# Editing a nanobody against a Xylaria glutamine amidotransferase domain-containing protein

Target sequence: MVLDYPHKKLLGICWGHQTISSVFGGKLVDAAVPEMGVASVKLTNHGRAFFHEAAASETFNLQQHHRREVAAAPFGFVSLAQSNQCFLSESNAILTFQGHPEKDSETARLRLHDSMRWFGFDALSDEKAWAQLEMLINTPHDGEMVWRRVFEWVREPYSETGATQQKAALALAEKASKM

Starting nanobody, numbered sequentially along the chain: QVQLQESGGGLVQAGGSLRLSCAASGNIFSIIAYGWYRQAPGKERELVASILRGGITNYADSVKGRFTISRDNAKNTVYLQMNSLKPEDTAVYYCAALMLIILDGGGELLIFYQYWGQGTQVTVSS

Computed backbone of the complex, before any changes:
């Protein structure tokens, strides 16, 4: 779909990161502990090349709000961050983040309240756990830096070699899902 | 579907001015940003100026202080005012519009479409 429309870019965030990974043969697992609040995203070599403003620090901070994680990387992608936190397709057409560059602290707080029971715990009844979550949510984050890079990326051309590899990766993932 | 039509290019002496226009039509309500790009022969296309839906502008360092991007929402038209033109500004100038489509209710699957105009030639003679 995206590979057949050269001026089209796909961004996956959290659920979208997981969904895109699964389509391309990645594997999802439940995390041992749900991750919420601001956490450090540590860059790979490819990630440092991609995220210019974070190359020296080798990290950036993002809001997290998930119970599942990608355990096996999708076919046709390079990992930009350790622990499968960020993928870029070889076509340069698809970018994914497990974390939430789009959320400020207020949005993250509202989302947390909406989904507390979904994650299987009730921080409202445990004031220490709640206080810890609020500290993490209010930690400074790098969503604006990440969005600056995303808007550069959406203007970049596709890689023709990578687009061919991406179509092959999708076919491989479809074969694997039928086994 | 978005159509972009550029106008206002031409030949001008160094130090002169031109104003480029880009009229947008079609499904314009999903557009989150407009941009002007340029491409000189044998070079990569580069962003010159952009304007976000909220009015925030950005400029390439090579044009800061000389070029101004603006828009007229009533006419769905974006402008590039180019002053103090230099021979190195010679290029085909393209209007671009960035559309955002949200595929899911939570904003976690996003598609960006970059639409392009046909380009207009700007030639700055020394």

The nanobody's CDR3 loop runs alongside a target strand, with E108, L110 and F112 making backbone hydrogen bonds to target I13, L11 and K9. Binder I32 and L98 rest against helical target residues F151 and V154, respectively.

The structures and their effects on binding are computed estimates, untested by experiment. Each variant is built from and compared with the reference, the best design so far. All edits are to the binder.

## 1. True or false: Y113->P with Q114->N changes predicted binding very little?

False; modelled binding deteriorates sharply. In the reference, Y113 lies against target K8, and Q114 shares a backbone hydrogen bond with target H7. The variant has no reliable placement. Proline restricts the backbone and lacks an amide hydrogen, so it may disturb the neighbouring strand pairing.

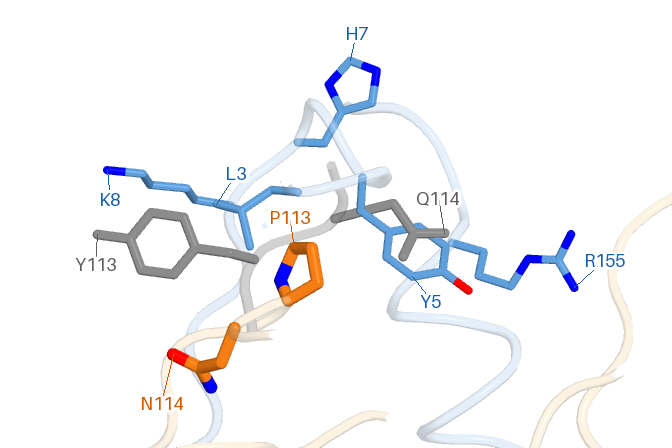
Y113->P and Q114->N near target H7 and K8, with old side chains gray, new ones orange and target residues blue. These views use one predicted model apiece and draw its polar contacts as dashes; the description keeps to bonds found in a majority of the models.

## 2. Do L109->R, F112->V and Y113->F together reduce predicted affinity?

Yes, greatly. L109 normally meets target G16 and I20, while F112 covers target L11 and V154. Adding charge at one nonpolar contact and shrinking another could explain why no dependable complex emerges, though the edits cannot be separated.

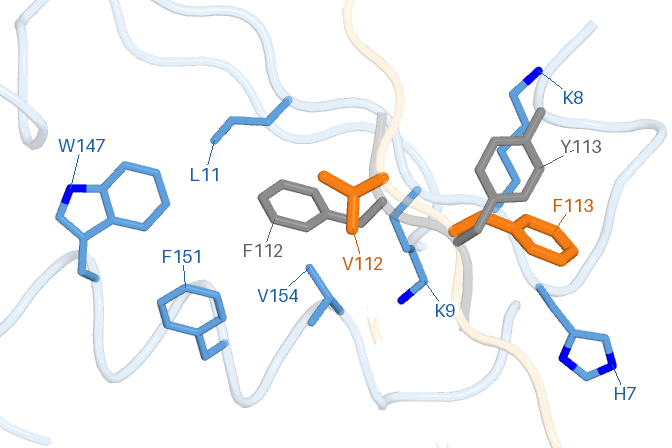
F112->V and Y113->F near target K8, L11 and V154.

## 3. Does F112->Q with Y113->Q favour or disfavour binding?

It strongly disfavours predicted binding, leaving the pose uncertain. Glutamine could still pair through its backbone with target K9, but is probably a poor substitute for the rings lying against target L11, V154 and K8.

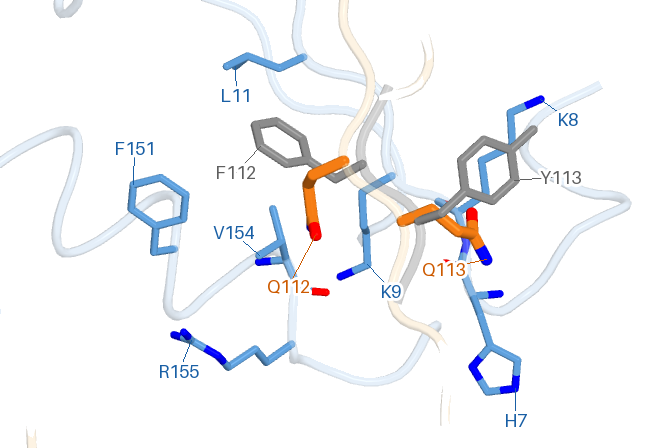
F112->Q and Y113->Q near target K8, K9, L11 and V154.

## 4. Does G107->R with L109->T give a stronger binder, a weaker one or no change?

A much weaker one is predicted, without a trustworthy pose. G107 only grazes target I13, and arginine may crowd that turn. Threonine also offers target G16 and I20 less nonpolar surface than leucine.

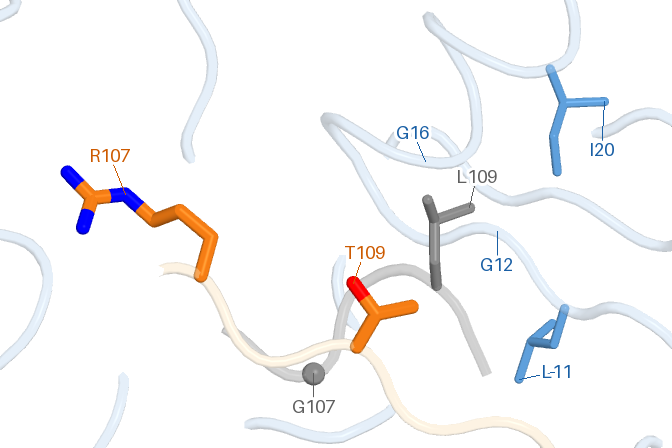
G107->R and L109->T near target G12, G16 and I20.

## 5. What do Y113->K and Q114->N do to complex formation?

Complex formation is predicted to be favoured, and this variant becomes the reference. K113 keeps the contact with target K8 despite their like charges, perhaps through its long hydrocarbon stem. Position 114 trades its backbone bond with target H7 for a hydrogen bond to the backbone of target V154. The pose shifts, bringing binder S30 onto target F119 and binder L103 onto target E174.

Variant 1 also carries N114, so lysine evidently suits 113 better than proline. Which edit drives the gain here remains open.

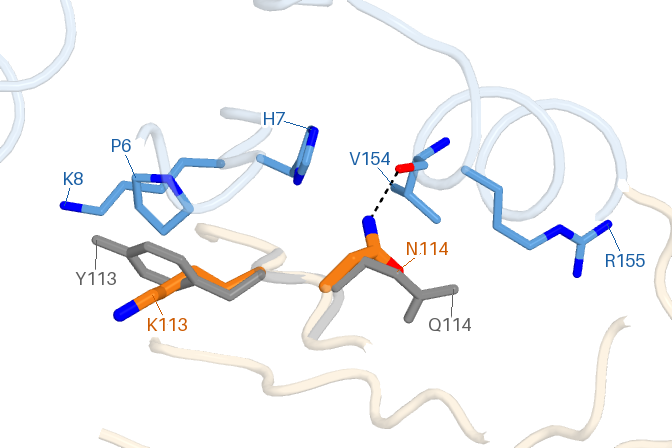
Y113->K and Q114->N near target H7, K8 and V154.

## 6. Do I102->N, F112->M and K113->H improve binding over the reference?

No, predicted binding declines steeply, and the placement becomes unreliable. In the reference, I102 touches target M116, F112 sits against target L11, F151 and V154, and K113 meets target K8. Polar asparagine and flexible methionine may fit those nonpolar surfaces poorly, but histidine could also contribute.

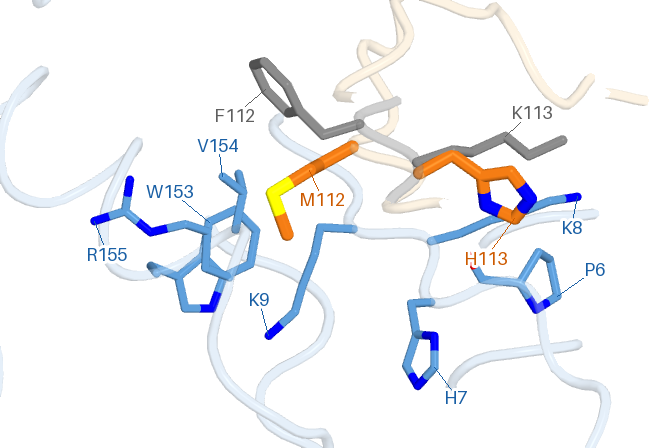
F112->M and K113->H near target K8, K9 and V154.

## 7. True or false: I31->V, L103->R and L109->W together hardly alter predicted binding?

False; it deteriorates greatly, with no convincing pose. I31 has no lasting target contact, whereas L103 leans on target A173 and E174, and L109 fits against target W15, G16 and I20. Tryptophan may be too bulky there, and arginine too polar at 103.

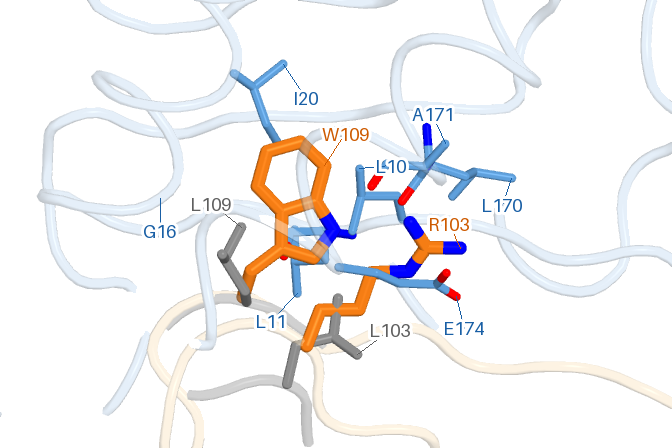
L103->R and L109->W near target G16, I20 and E174.

## 8. Does L98->P reduce predicted affinity?

Yes, severely. Leucine reaches target F151 and V154, while the proline variant cannot be placed with confidence. In this reference, a shorter side chain probably leaves that hydrophobic patch poorly covered.

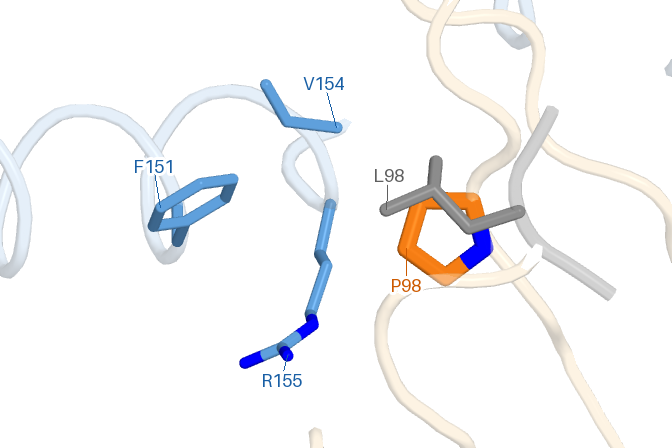
L98->P near target F151 and V154.

## 9. Does L103->K favour or disfavour binding?

It heavily disfavours modelled binding. L103 rests on target A173 and E174, and its backbone hydrogen-bonds to target S177. Lysine might seem a good partner for E174, yet no reliable pose results, suggesting that nonpolar packing matters more here.

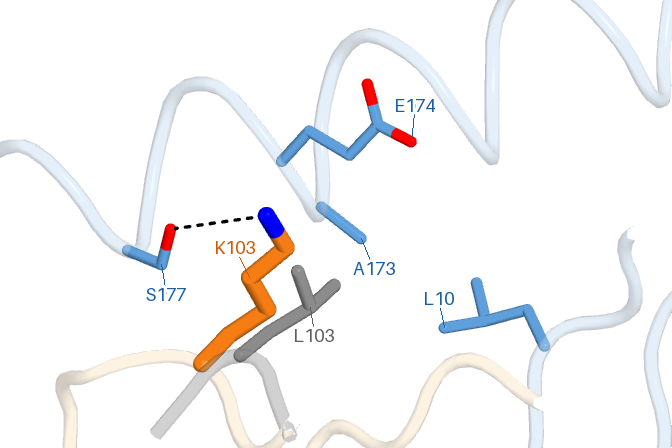
L103->K near target A173, E174 and S177.

## 10. Where does I56->D belong: stronger binder, weaker binder or no change?

Among the much weaker binders, by prediction. I56, in CDR2, makes no consistent target contact, and the variant's pose is uncertain. The contacts do not explain this loss.

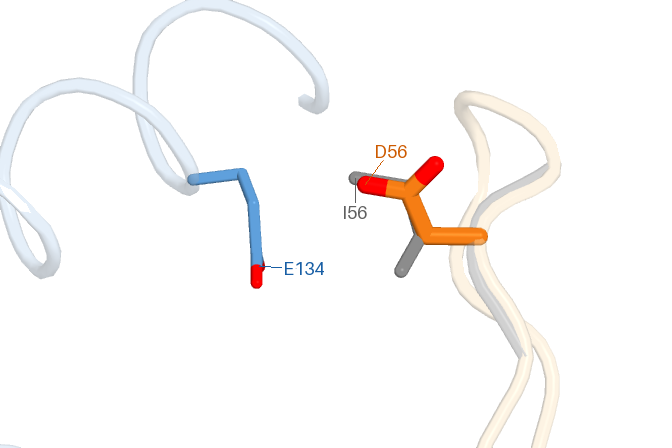
I56->D with target E134, overlaid on the reference pose.

## 11. How do S30->T, G106->A and L109->E affect complex formation?

It is predicted to be strongly disfavoured, with no dependable placement. S30 touches target F119 in the reference, and G106 has no persistent partner. Putting a charge where L109 meets target W15 and I20 is a plausible cause, though not an isolated one.

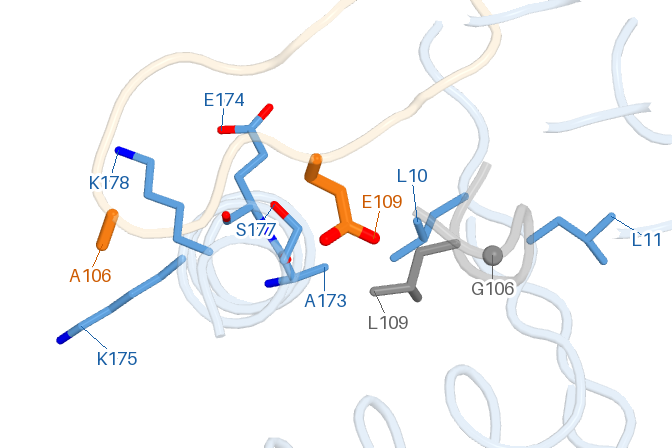
G106->A and L109->E near target L10, L11 and E174.

## 12. Does R53->F with L110->E improve on the reference?

No, computed binding falls a long way, and the pose is unresolved. R53 has no regular target contact, but L110 both packs against target L11 and pairs with its backbone. Glutamate may be costly to bury there, although the new phenylalanine could also matter.

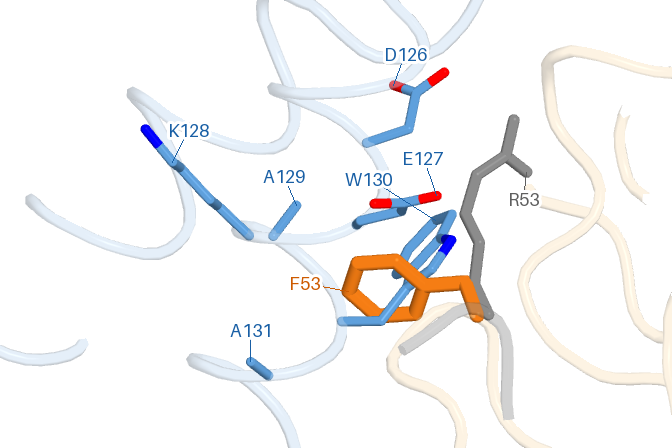
R53->F near target W130 and A131, overlaid on the reference pose.

## 13. True or false: L98->A leaves predicted binding much the same?

False; it deteriorates markedly, and no credible pose is found. Alanine, like proline, is probably too short to replace leucine against target F151 and V154 in this arrangement.

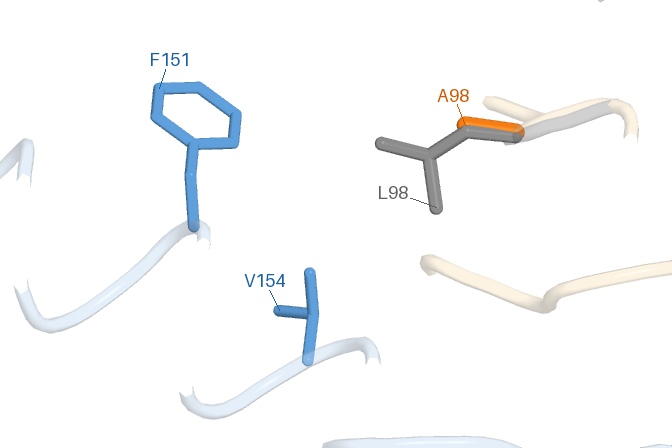
L98->A near target F151 and V154.

## 14. Does I101->E reduce predicted affinity?

No, it raises it, and this variant becomes the reference. Neither residue makes steady contact with the target. The pose shifts and binder S30 leaves target F119, which does not explain the gain. Glutamate may simply suit a position outside the interface.

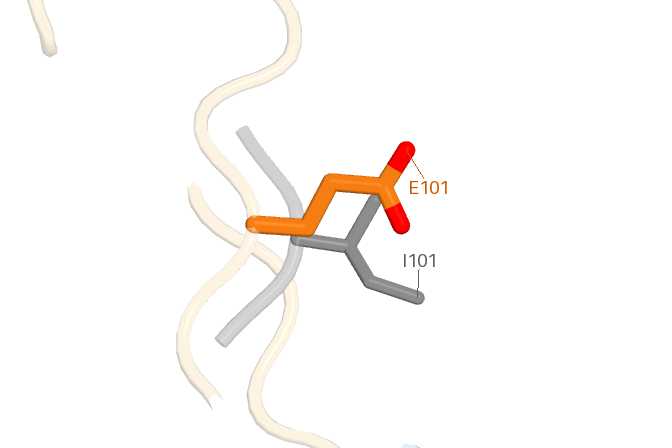
I101->E, with no target residue close enough to be drawn.

## 15. Do Y34->M, L98->P and D104->G together favour or disfavour binding?

They favour predicted binding and are kept. Position 98 leaves target F151 and V154 for target Y5. G104 only brushes target W15, which D104 lay against, and position 34 still has no steady contact.

As the pose shifts, binder F29 gains target W147, L109 gains target A176, and N114 hydrogen-bonds to the backbone of target Y5. Binder Y37, R45 and I111 lose contacts with target R155, Y5 and K8, respectively. Proline alone fares badly in variant 8, so its value apparently depends on the other edits, possibly including E101.

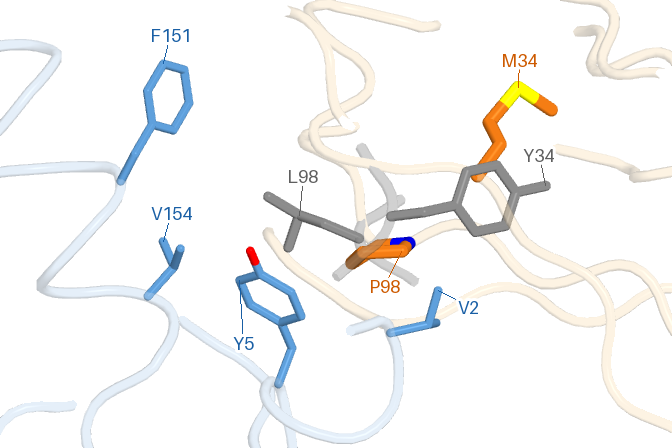
Y34->M and L98->P near target V2, Y5, F151 and V154.

## What does this target want from a binder?

Variant 15 is the best overall, carrying Y34->M, L98->P, I101->E, D104->G, Y113->K and Q114->N. It is predicted to bind far better than the start, with a confidently modelled interface.

Final sequence: QVQLQESGGGLVQAGGSLRLSCAASGNIFSIIAMGWYRQAPGKERELVASILRGGITNYADSVKGRFTISRDNAKNTVYLQMNSLKPEDTAVYYCAAPMLEILGGGGELLIFKNYWGQGTQVTVSS

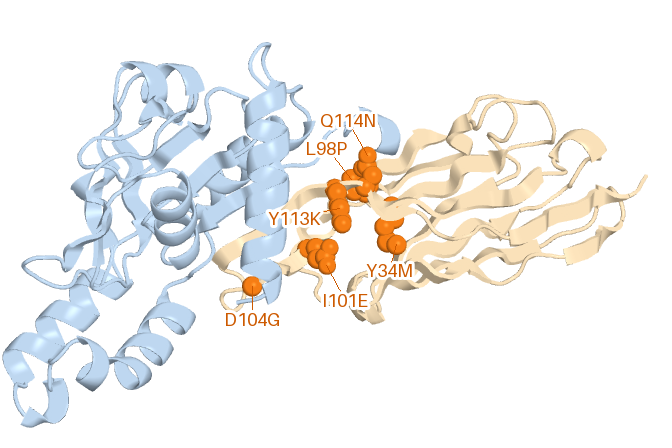
The final complex, with the target pale blue, the binder pale orange and changed side chains as orange spheres.

The predictions favour a CDR3 whose positions 108, 110 and 112 pair with the backbone of target I13, L11 and K9. Hydrophobic side chains flank that pairing: binder L109 against target W15 and I20, L110 against target L11, F112 against target Y5 and V154, and L103 against target A173. Binder F29 and L100 cover target W147, while I32 and R53 meet target F151.

Polar residues fit at binder 101, 113 and 114. The predictions discourage charge at 103, 109 and 110, replacing F112, proline at 113 and aspartate at 56, though only 103 and 56 are tested singly. Shortening residue 98 is favoured only alongside other edits, in a pose where proline meets target Y5.